Student: What surface of the target does the binder cover?

Tutor: A mostly helical face of a NIPSNAP family protein from Rhodobacterales, with hydrophobic side chains lying among charged ones.

Student: The target sequence is: MLTCIIQYQIAHHKRAQFQTYARMWGEAIPRNGAELRGYFAPHEGSATLGYGIYDIPSLAEYEAYRARLAQDPLARAAFDLARDEQLLIREDRTFLHRIDRA

The starting binder, a nanobody, is: EVQLVESGGGTVQPGGSLRLSCEVSGTFSYLLRMGWDRQAPGKQRELVATITVFGRTKYADSVKGRFAISRDKDKNTVYLEMNNLKPEDTAVYYCDVDAYSLKTGKRTRSWGQGTQVTVSS

The predicted pose of the binder on its target:
């Protein structure tokens, strides 16, 4: 099981757009086979860092998941929103394994 | 399903102004983009202006500086202010929306029935 952490640098004054974007991914991610842990918007500290976090069994499943997303009209709408609003300055994706508690 | 009701078309002399309205109603989860297209007789339908739900606008080169798209953020209504109208602006103007419904799982682009704008000499 892998955890994908997406770190977003949100464009200045685009927090409302990010909220809509995150809600769309809240539906699209689980229906395409990943386990959504959550989307997180800035609250205190940074005004522009946001996160999306989900679990997926393997990188092979991630590749299949990406192929399903490419055909999902909601995922496509989310991509279009981000482009049309110039929502994201940067998007960094990291795949991690969880270290279990002893 | 989305319903579009256009109004505000008419006949005006060159240099005149008109304001088009489009009221958007029905069931949808996300209203992604709204806009206006036009089709002159014997020509292909062309994009005139678009606005996102958050107010970001785009215009065809032929109308920049003369037309302004806006929306009422409390209603799902989109407007097109058309100034310094020219005979070349004569067309049927269509309101359009791009929307997604969680209920149907479909993304649809819908058009209204159109409103005639005539700029006559």
């Amino acid at each position: 099981m892998l955890t994908c952490i997406i770190q977003y640098q949100i464009a200045h004054h685009k927090r409302a757009q990010f909220q809509t974007y995150a809600r769309m991914w809240g539906e699209a991610i689980p229906r395409n086979g990943a386990e959504l842990r959550g989307y997180f918007a800035p609250h205190e500290g940074s005004a522009t860092l946001g996160y999306g976090i989900y679990d997926i069994p393997s990188l092979a499943e991630y590749e299949a998941y990406r192929a399903r997303l490419a055909q999902d009209p909601l995922a496509r709408a989310a991509f279009d929103l981000a482009r049309d609003e110039q929502l994201l300055i940067r998007e960094d994706r990291t795949f991690l394994h969880r270290i279990d508690r002893a | 399903e989305v319903q579009l009701v256009e109004s505000g078309g008419g006949t005006v002399q060159p240099g005149g102004s008109l304001r088009l309205s489009c009221e958007v109603s029905g069931t949808f989860s996300y209203l992604l983009r709204m806009g206006w297209d036009r089709q002159a007789p014997g020509k292909q339908r062309e994009l005139v202006a678009t606005i996102t739900v958050f107010g970001r606008t785009k215009y065809a080169d032929s109308v920049k500086g003369r037309f302004a798209i806006s929306r009422d953020k409390d209603k799902n209504t989109v407007y097109l202010e058309m100034n310094n109208l020219k005979p070349e602006d004569t067309a049927v103007y269509y309101c359009d929306v791009d929307a997604y419904s969680l209920k149907t799982g479909k993304r649809t682009r819908s058009w209204g029935q159109g409103t005639q704008v005539t700029v006559s000499s």

How do they meet?

Tutor: Numbering sequentially along each chain, binder CDR1 covers target Thr20, Met24, Leu74 and Ala77. CDR2 sits around target Glu85, and CDR3 reaches target Glu27, Arg31, Pro73 and Asp80. Every structure and outcome here is predicted by computation, and none is measured.

Student: What does p.Tyr100Lys do in the binder's CDR3?

Tutor: It scores far below the start. Tyr100 hydrogen-bonds to target Arg31 and rests against Pro73 and Leu74, while the lysine design has no reliable pose. Losing the ring and bringing positive charge near an arginine probably both hurt.

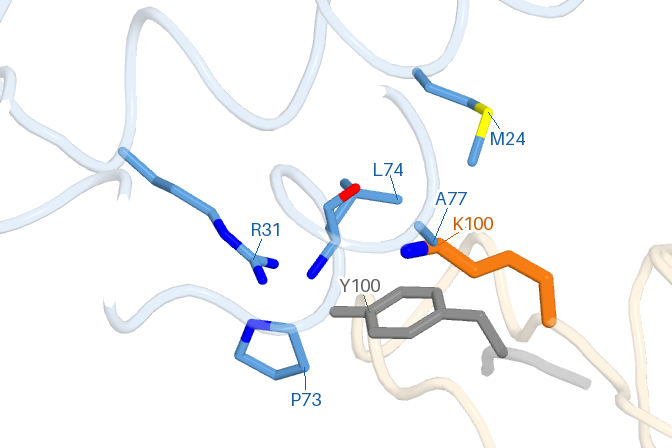
Binder p.Tyr100Lys overlaid on the earlier pose near target Arg31, Pro73 and Leu74, with the old side chain gray, the new orange and the target blue. Throughout, dashed lines are the polar contacts of just the one model drawn; the text goes by what most predictions agree on, which may be fewer bonds.

Student: And p.Leu102Phe, in the same loop?

Tutor: This design also scores far below the start. Leu102 leans on target Glu27, but with phenylalanine no dependable complex emerges. The ring may be too bulky there.

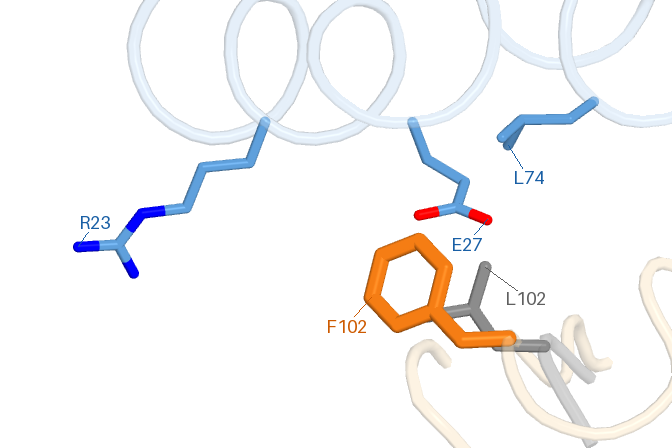
Binder p.Leu102Phe with target Arg23, Glu27 and Leu74.

Student: What about p.Leu102Ile?

Tutor: Again it scores far below the start. Leucine's contact with target Glu27 gives way to an uncertain placement. Isoleucine is the same size, so its branching next to the backbone may be the difficulty.

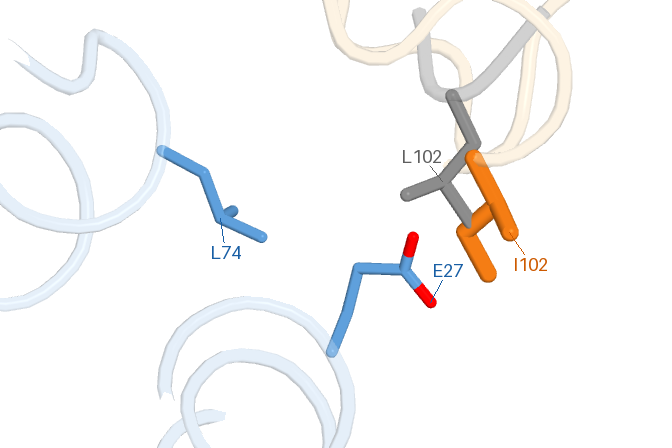
Binder p.Leu102Ile with target Glu27 and Leu74.

Student: How does p.Leu32Glu fare in CDR1?

Tutor: Its score is far below the start's. Leu32 covers target Ala77, and glutamate leaves the pose unresolved. A charge is probably costly against that nonpolar spot, especially with target Asp80 nearby.

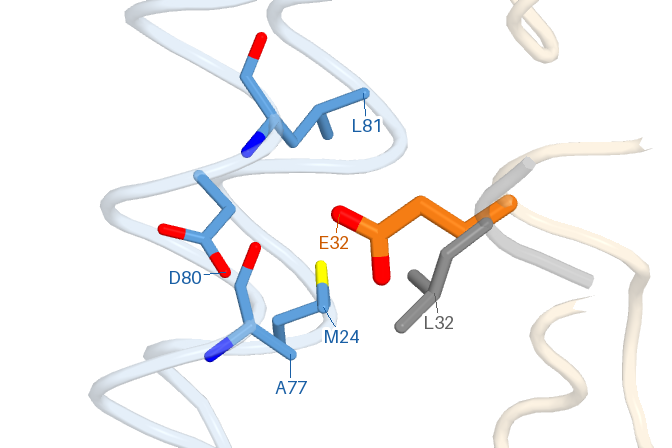
Binder p.Leu32Glu overlaid on the earlier pose near target Ala77 and Asp80.

Student: What happens with p.Phe28Tyr/p.Arg56Met/p.Leu102Ser?

Tutor: It scores above the start and becomes the best design so far, carrying all three swaps forward. In CDR2, Arg56 hydrogen-bonds to target Asp84 and Gln86 but lies near the positive Lys14. Met56 gives up those bonds, removes that repulsion, and lies against target Glu85 with a backbone hydrogen bond. Ser102 hydrogen-bonds to target Glu27, which leucine only touches. Position 28, in CDR1, has no lasting contact either way. The pose also shifts, so no single swap can take the credit.

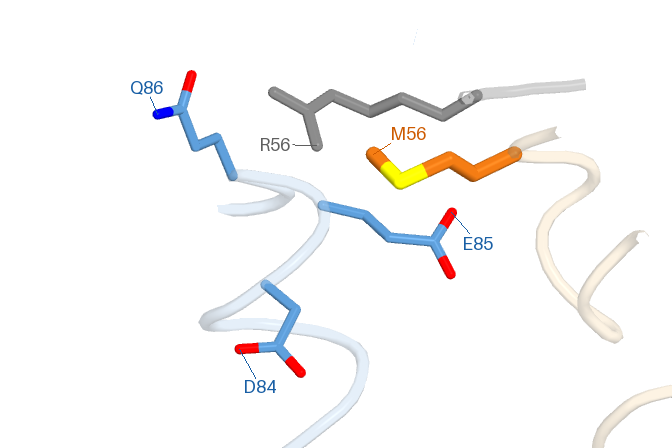
Binder p.Arg56Met with target Asp84, Glu85 and Gln86.

Student: And p.Phe54Val/p.Met56Gln/p.Gly105Tyr?

Tutor: That scores far below the best design so far, with no trustworthy pose. In CDR2, Phe54 spreads across target residues including Gln17, Thr20, Leu81 and Glu85, and valine would cover much less. But Met56 on target Glu85 and CDR3's Gly105, grazing Pro73, change too, so the cause is open.

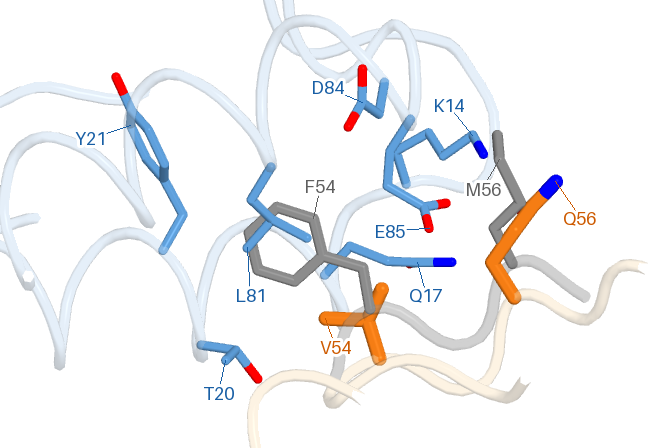
Binder p.Phe54Val/p.Met56Gln with target Gln17, Thr20, Leu81 and Glu85.

Student: What does p.Val53Asn do in CDR2?

Tutor: It scores above the best design so far and replaces it. Val53 rests on target Thr20, whereas Asn53 only brushes Glu85. Elsewhere, binder Tyr30 settles on Thr20, and binder Arg33 gains a salt bridge to target Asp84, though close to the positive Arg83. Other contacts disappear, including binder Phe54's with target Tyr21. Any benefit seems indirect.

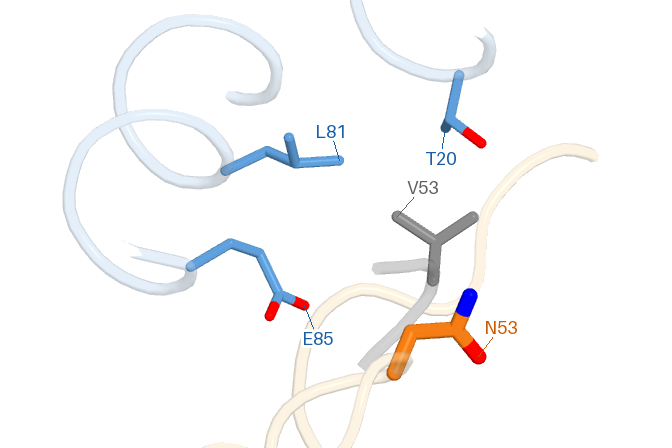
Binder p.Val53Asn with target Thr20, Leu81 and Glu85.

Student: How about p.Tyr30Val/p.Arg33Asn/p.Met56Asn?

Tutor: The combination scores far below the best design so far and has no convincing placement. It removes the CDR1 ring covering target Thr20, Met24 and Leu74, the salt bridge to Asp84, and the methionine against Glu85 and Gln86. Any of these could matter.

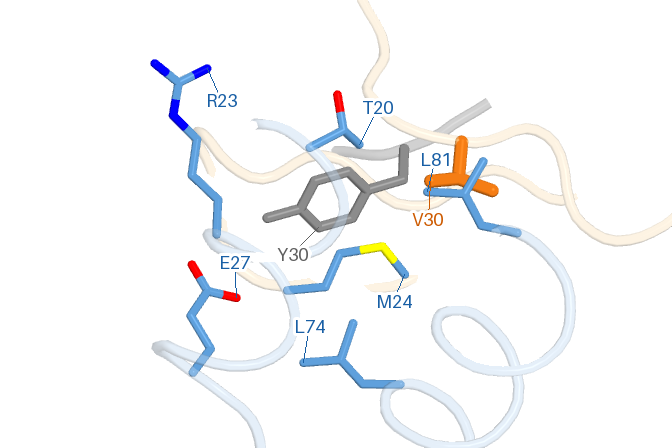
Binder p.Tyr30Val with target Thr20, Met24 and Leu74.

Student: And p.Tyr30His?

Tutor: It scores below the best design so far. Of tyrosine's target partners Thr20, Met24 and Leu74, histidine keeps only Met24, and binder Arg33 loses its salt bridge. The smaller, more polar ring seems to cover this patch poorly.

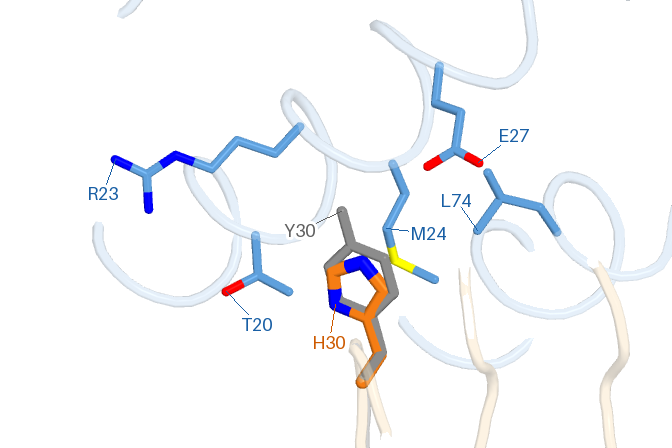
Binder p.Tyr30His with target Thr20, Met24 and Leu74.

Student: What comes of p.Arg33Lys/p.Phe54Asp/p.Ser102Thr?

Tutor: A score far below the best design so far, and no settled pose. Aspartate replaces a ring beside target Glu85, inviting repulsion. Yet the partners of target Asp84 and Glu27 also change, so that is only one candidate explanation.

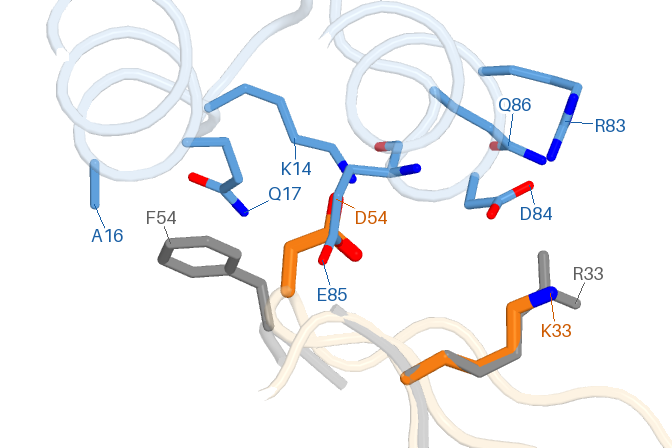
Binder p.Arg33Lys/p.Phe54Asp overlaid on the earlier pose near target Gln17, Asp84 and Glu85.

Student: What about p.Tyr100Phe?

Tutor: It scores far below the best design so far. Phenylalanine still lies against target Pro73 and Leu74 but cannot hydrogen-bond to Arg31, and binder Thr52 slips off target Asp84. Since the swap removes only a hydroxyl, that hydrogen bond looks important.

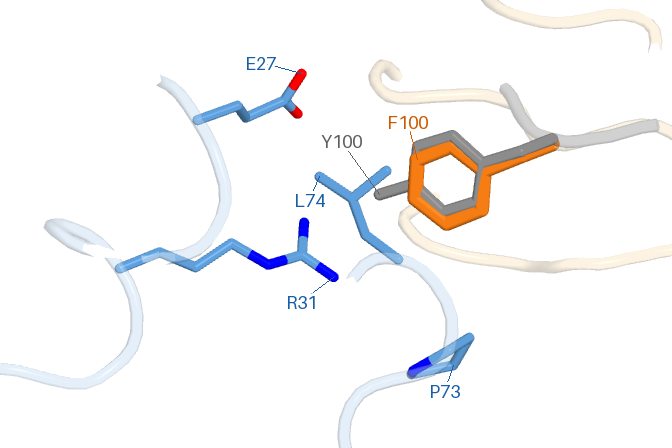
Binder p.Tyr100Phe with target Arg31, Pro73 and Leu74.

Student: And p.Asn53Thr/p.Ser102Leu/p.Lys103Arg?

Tutor: This one scores below the best design so far. Position 53 still just skims target Glu85, and 103, in CDR3, has no steady partner before or after. The clearest change is leucine merely touching target Glu27 where serine hydrogen-bonds. That suggests a preference for serine without isolating it.

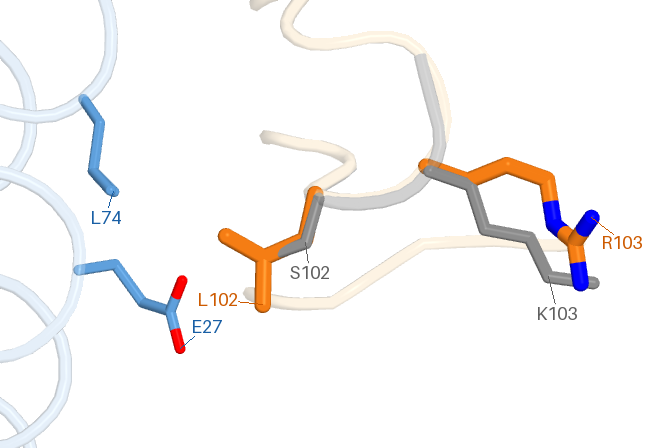
Binder p.Ser102Leu/p.Lys103Arg with target Glu27 and Leu74.

Student: How does p.Leu32Val/p.Gly105Leu/p.Arg107Lys do?

Tutor: It scores far below the best design so far, without a credible pose. Leu32 and CDR3's Arg107 both touch target Ala77, and Arg107 forms a salt bridge with Asp80. Shorter replacements may not reach, or leucine at 105 may disturb the loop near target Pro73.

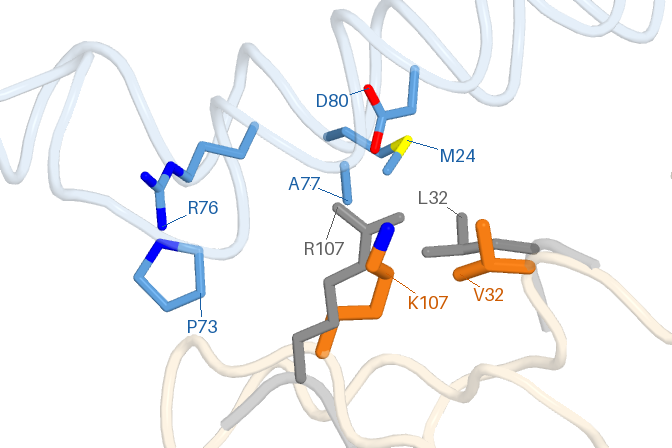
Binder p.Leu32Val/p.Arg107Lys overlaid on the earlier pose near target Ala77 and Asp80.

Student: What about p.Tyr100Ser?

Tutor: Serine scores far below the best design so far, and the placement becomes uncertain. It has a hydroxyl, but is probably too short to reach target Arg31 or cover Pro73 and Leu74. Position 100 appears to need ring and hydroxyl together.

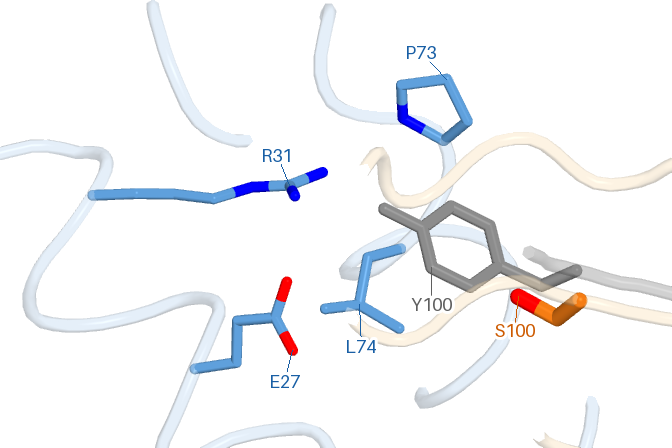
Binder p.Tyr100Ser with target Arg31, Pro73 and Leu74.

Student: And p.Phe54Asn?

Tutor: That design scores far below the best design so far. Phe54 lies against target Ala16, Gln17, Thr20 and Glu85, while asparagine yields no reliable complex. This swap stands alone, so it points to the large nonpolar side chain itself.

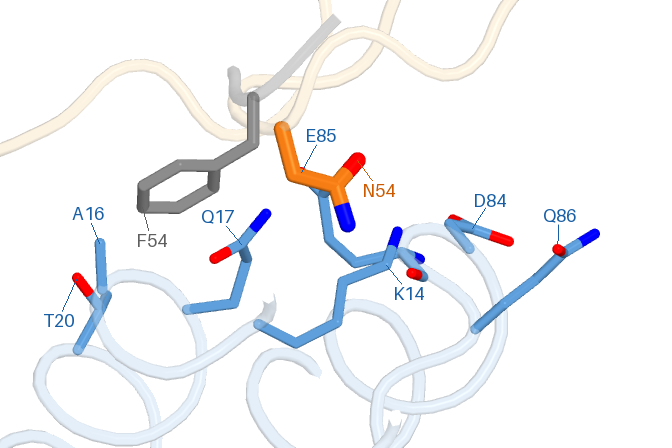
Binder p.Phe54Asn overlaid on the earlier pose near target Ala16, Gln17, Thr20 and Glu85.

Student: What does p.Gly105Arg do?

Tutor: It scores above the best design so far and is carried forward. Glycine hardly reaches target Pro73, whereas arginine lies against target Arg31. Arginines can stack, and the added surface may help. Still, like charges are now close and binder Arg33 loses both its salt bridge to target Asp84 and its proximity to Arg83, so the contacts don't fully explain the gain.

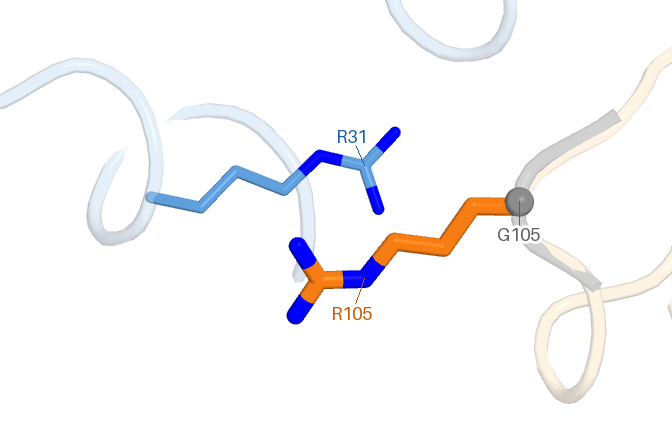
Binder p.Gly105Arg with target Arg31.

Student: How about p.Thr52Asp in CDR2?

Tutor: It scores far below the best design so far. Thr52 touches target Asp84 and Glu85 and hydrogen-bonds to the latter, but with aspartate no firm pose appears. Another negative charge beside two acids is probably repelled.

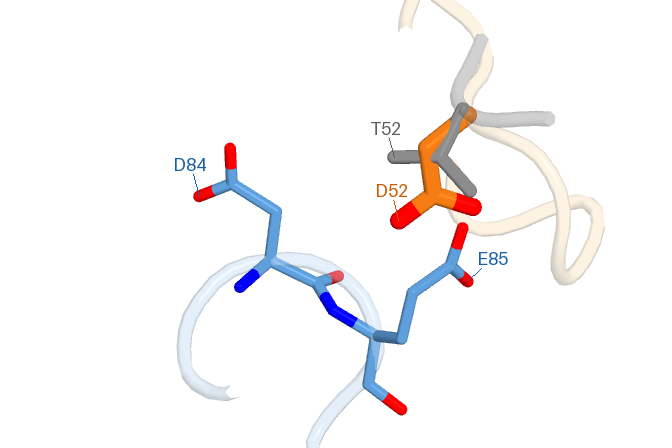
Binder p.Thr52Asp overlaid on the earlier pose near target Asp84 and Glu85.

Student: And p.Tyr30Asn?

Tutor: Its score falls far below the best design so far. Tyr30 now hydrogen-bonds to target Glu27 besides covering Thr20, Met24 and Leu74. Asparagine leaves the pose in doubt, likely because, like histidine, it offers too little nonpolar surface.

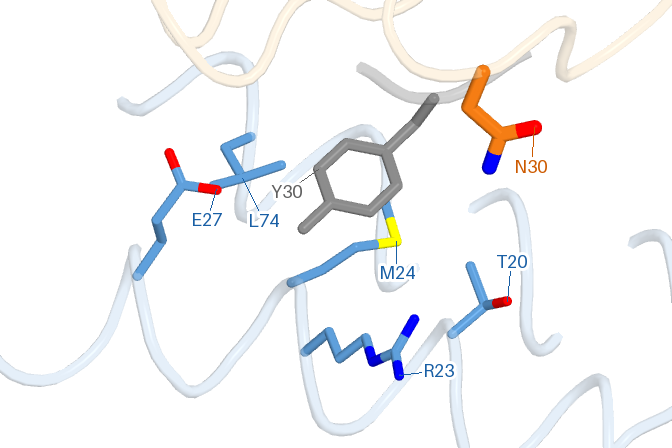
Binder p.Tyr30Asn with target Thr20, Met24, Glu27 and Leu74.

Student: What happens with p.Tyr30Ile/p.Phe54Tyr/p.Arg107Tyr?

Tutor: It scores far below the best design so far and cannot be placed with confidence. Position 30 loses its ring and its bond to target Glu27, 54 adds a hydroxyl to the ring beside Glu85, and 107 loses the charge that pairs with Asp80. Their effects can't be separated.

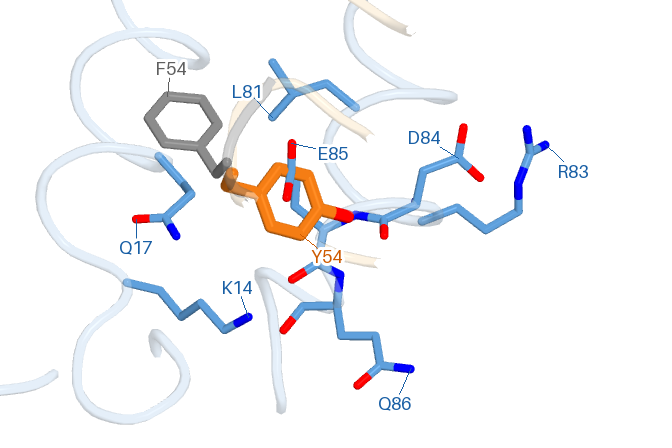
Binder p.Phe54Tyr with target Gln17, Leu81 and Glu85.

Student: Which design is best overall?

Tutor: The one carrying p.Phe28Tyr/p.Val53Asn/p.Arg56Met/p.Leu102Ser/p.Gly105Arg. It scores far above the start and has a confidently predicted interface. Its sequence is: EVQLVESGGGTVQPGGSLRLSCEVSGTYSYLLRMGWDRQAPGKQRELVATITNFGMTKYADSVKGRFAISRDKDKNTVYLEMNNLKPEDTAVYYCDVDAYSSKTRKRTRSWGQGTQVTVSS

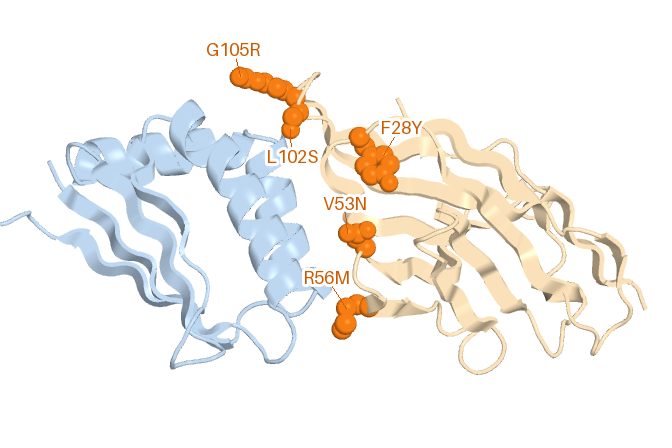
The final complex, target pale blue and binder pale orange, with side chains that differ from the start as orange spheres.

Student: So what does this target want from a binder?

Tutor: The predictions favor three aromatic anchors: Tyr30 over target Thr20, Met24 and Leu74, Phe54 against target Ala16, Gln17, Thr20 and Glu85, and Tyr100 on target Pro73 and Leu74 with its hydroxyl reaching Arg31. Around them, they favor nonpolar Leu32 on target Ala77, neutral Thr52 hydrogen-bonding to target Glu85, Asn53 in CDR2, and Arg105 beside target Arg31.

Ser102 bonding to target Glu27, Met56 against Glu85 and Gln86, and Arg107 pairing with Asp80 also fit, though no single swap establishes them. The predictions argue against smaller polar residues at the anchors, removing the hydroxyl at 100, acids at 32 or 52, and phenylalanine or isoleucine at 102.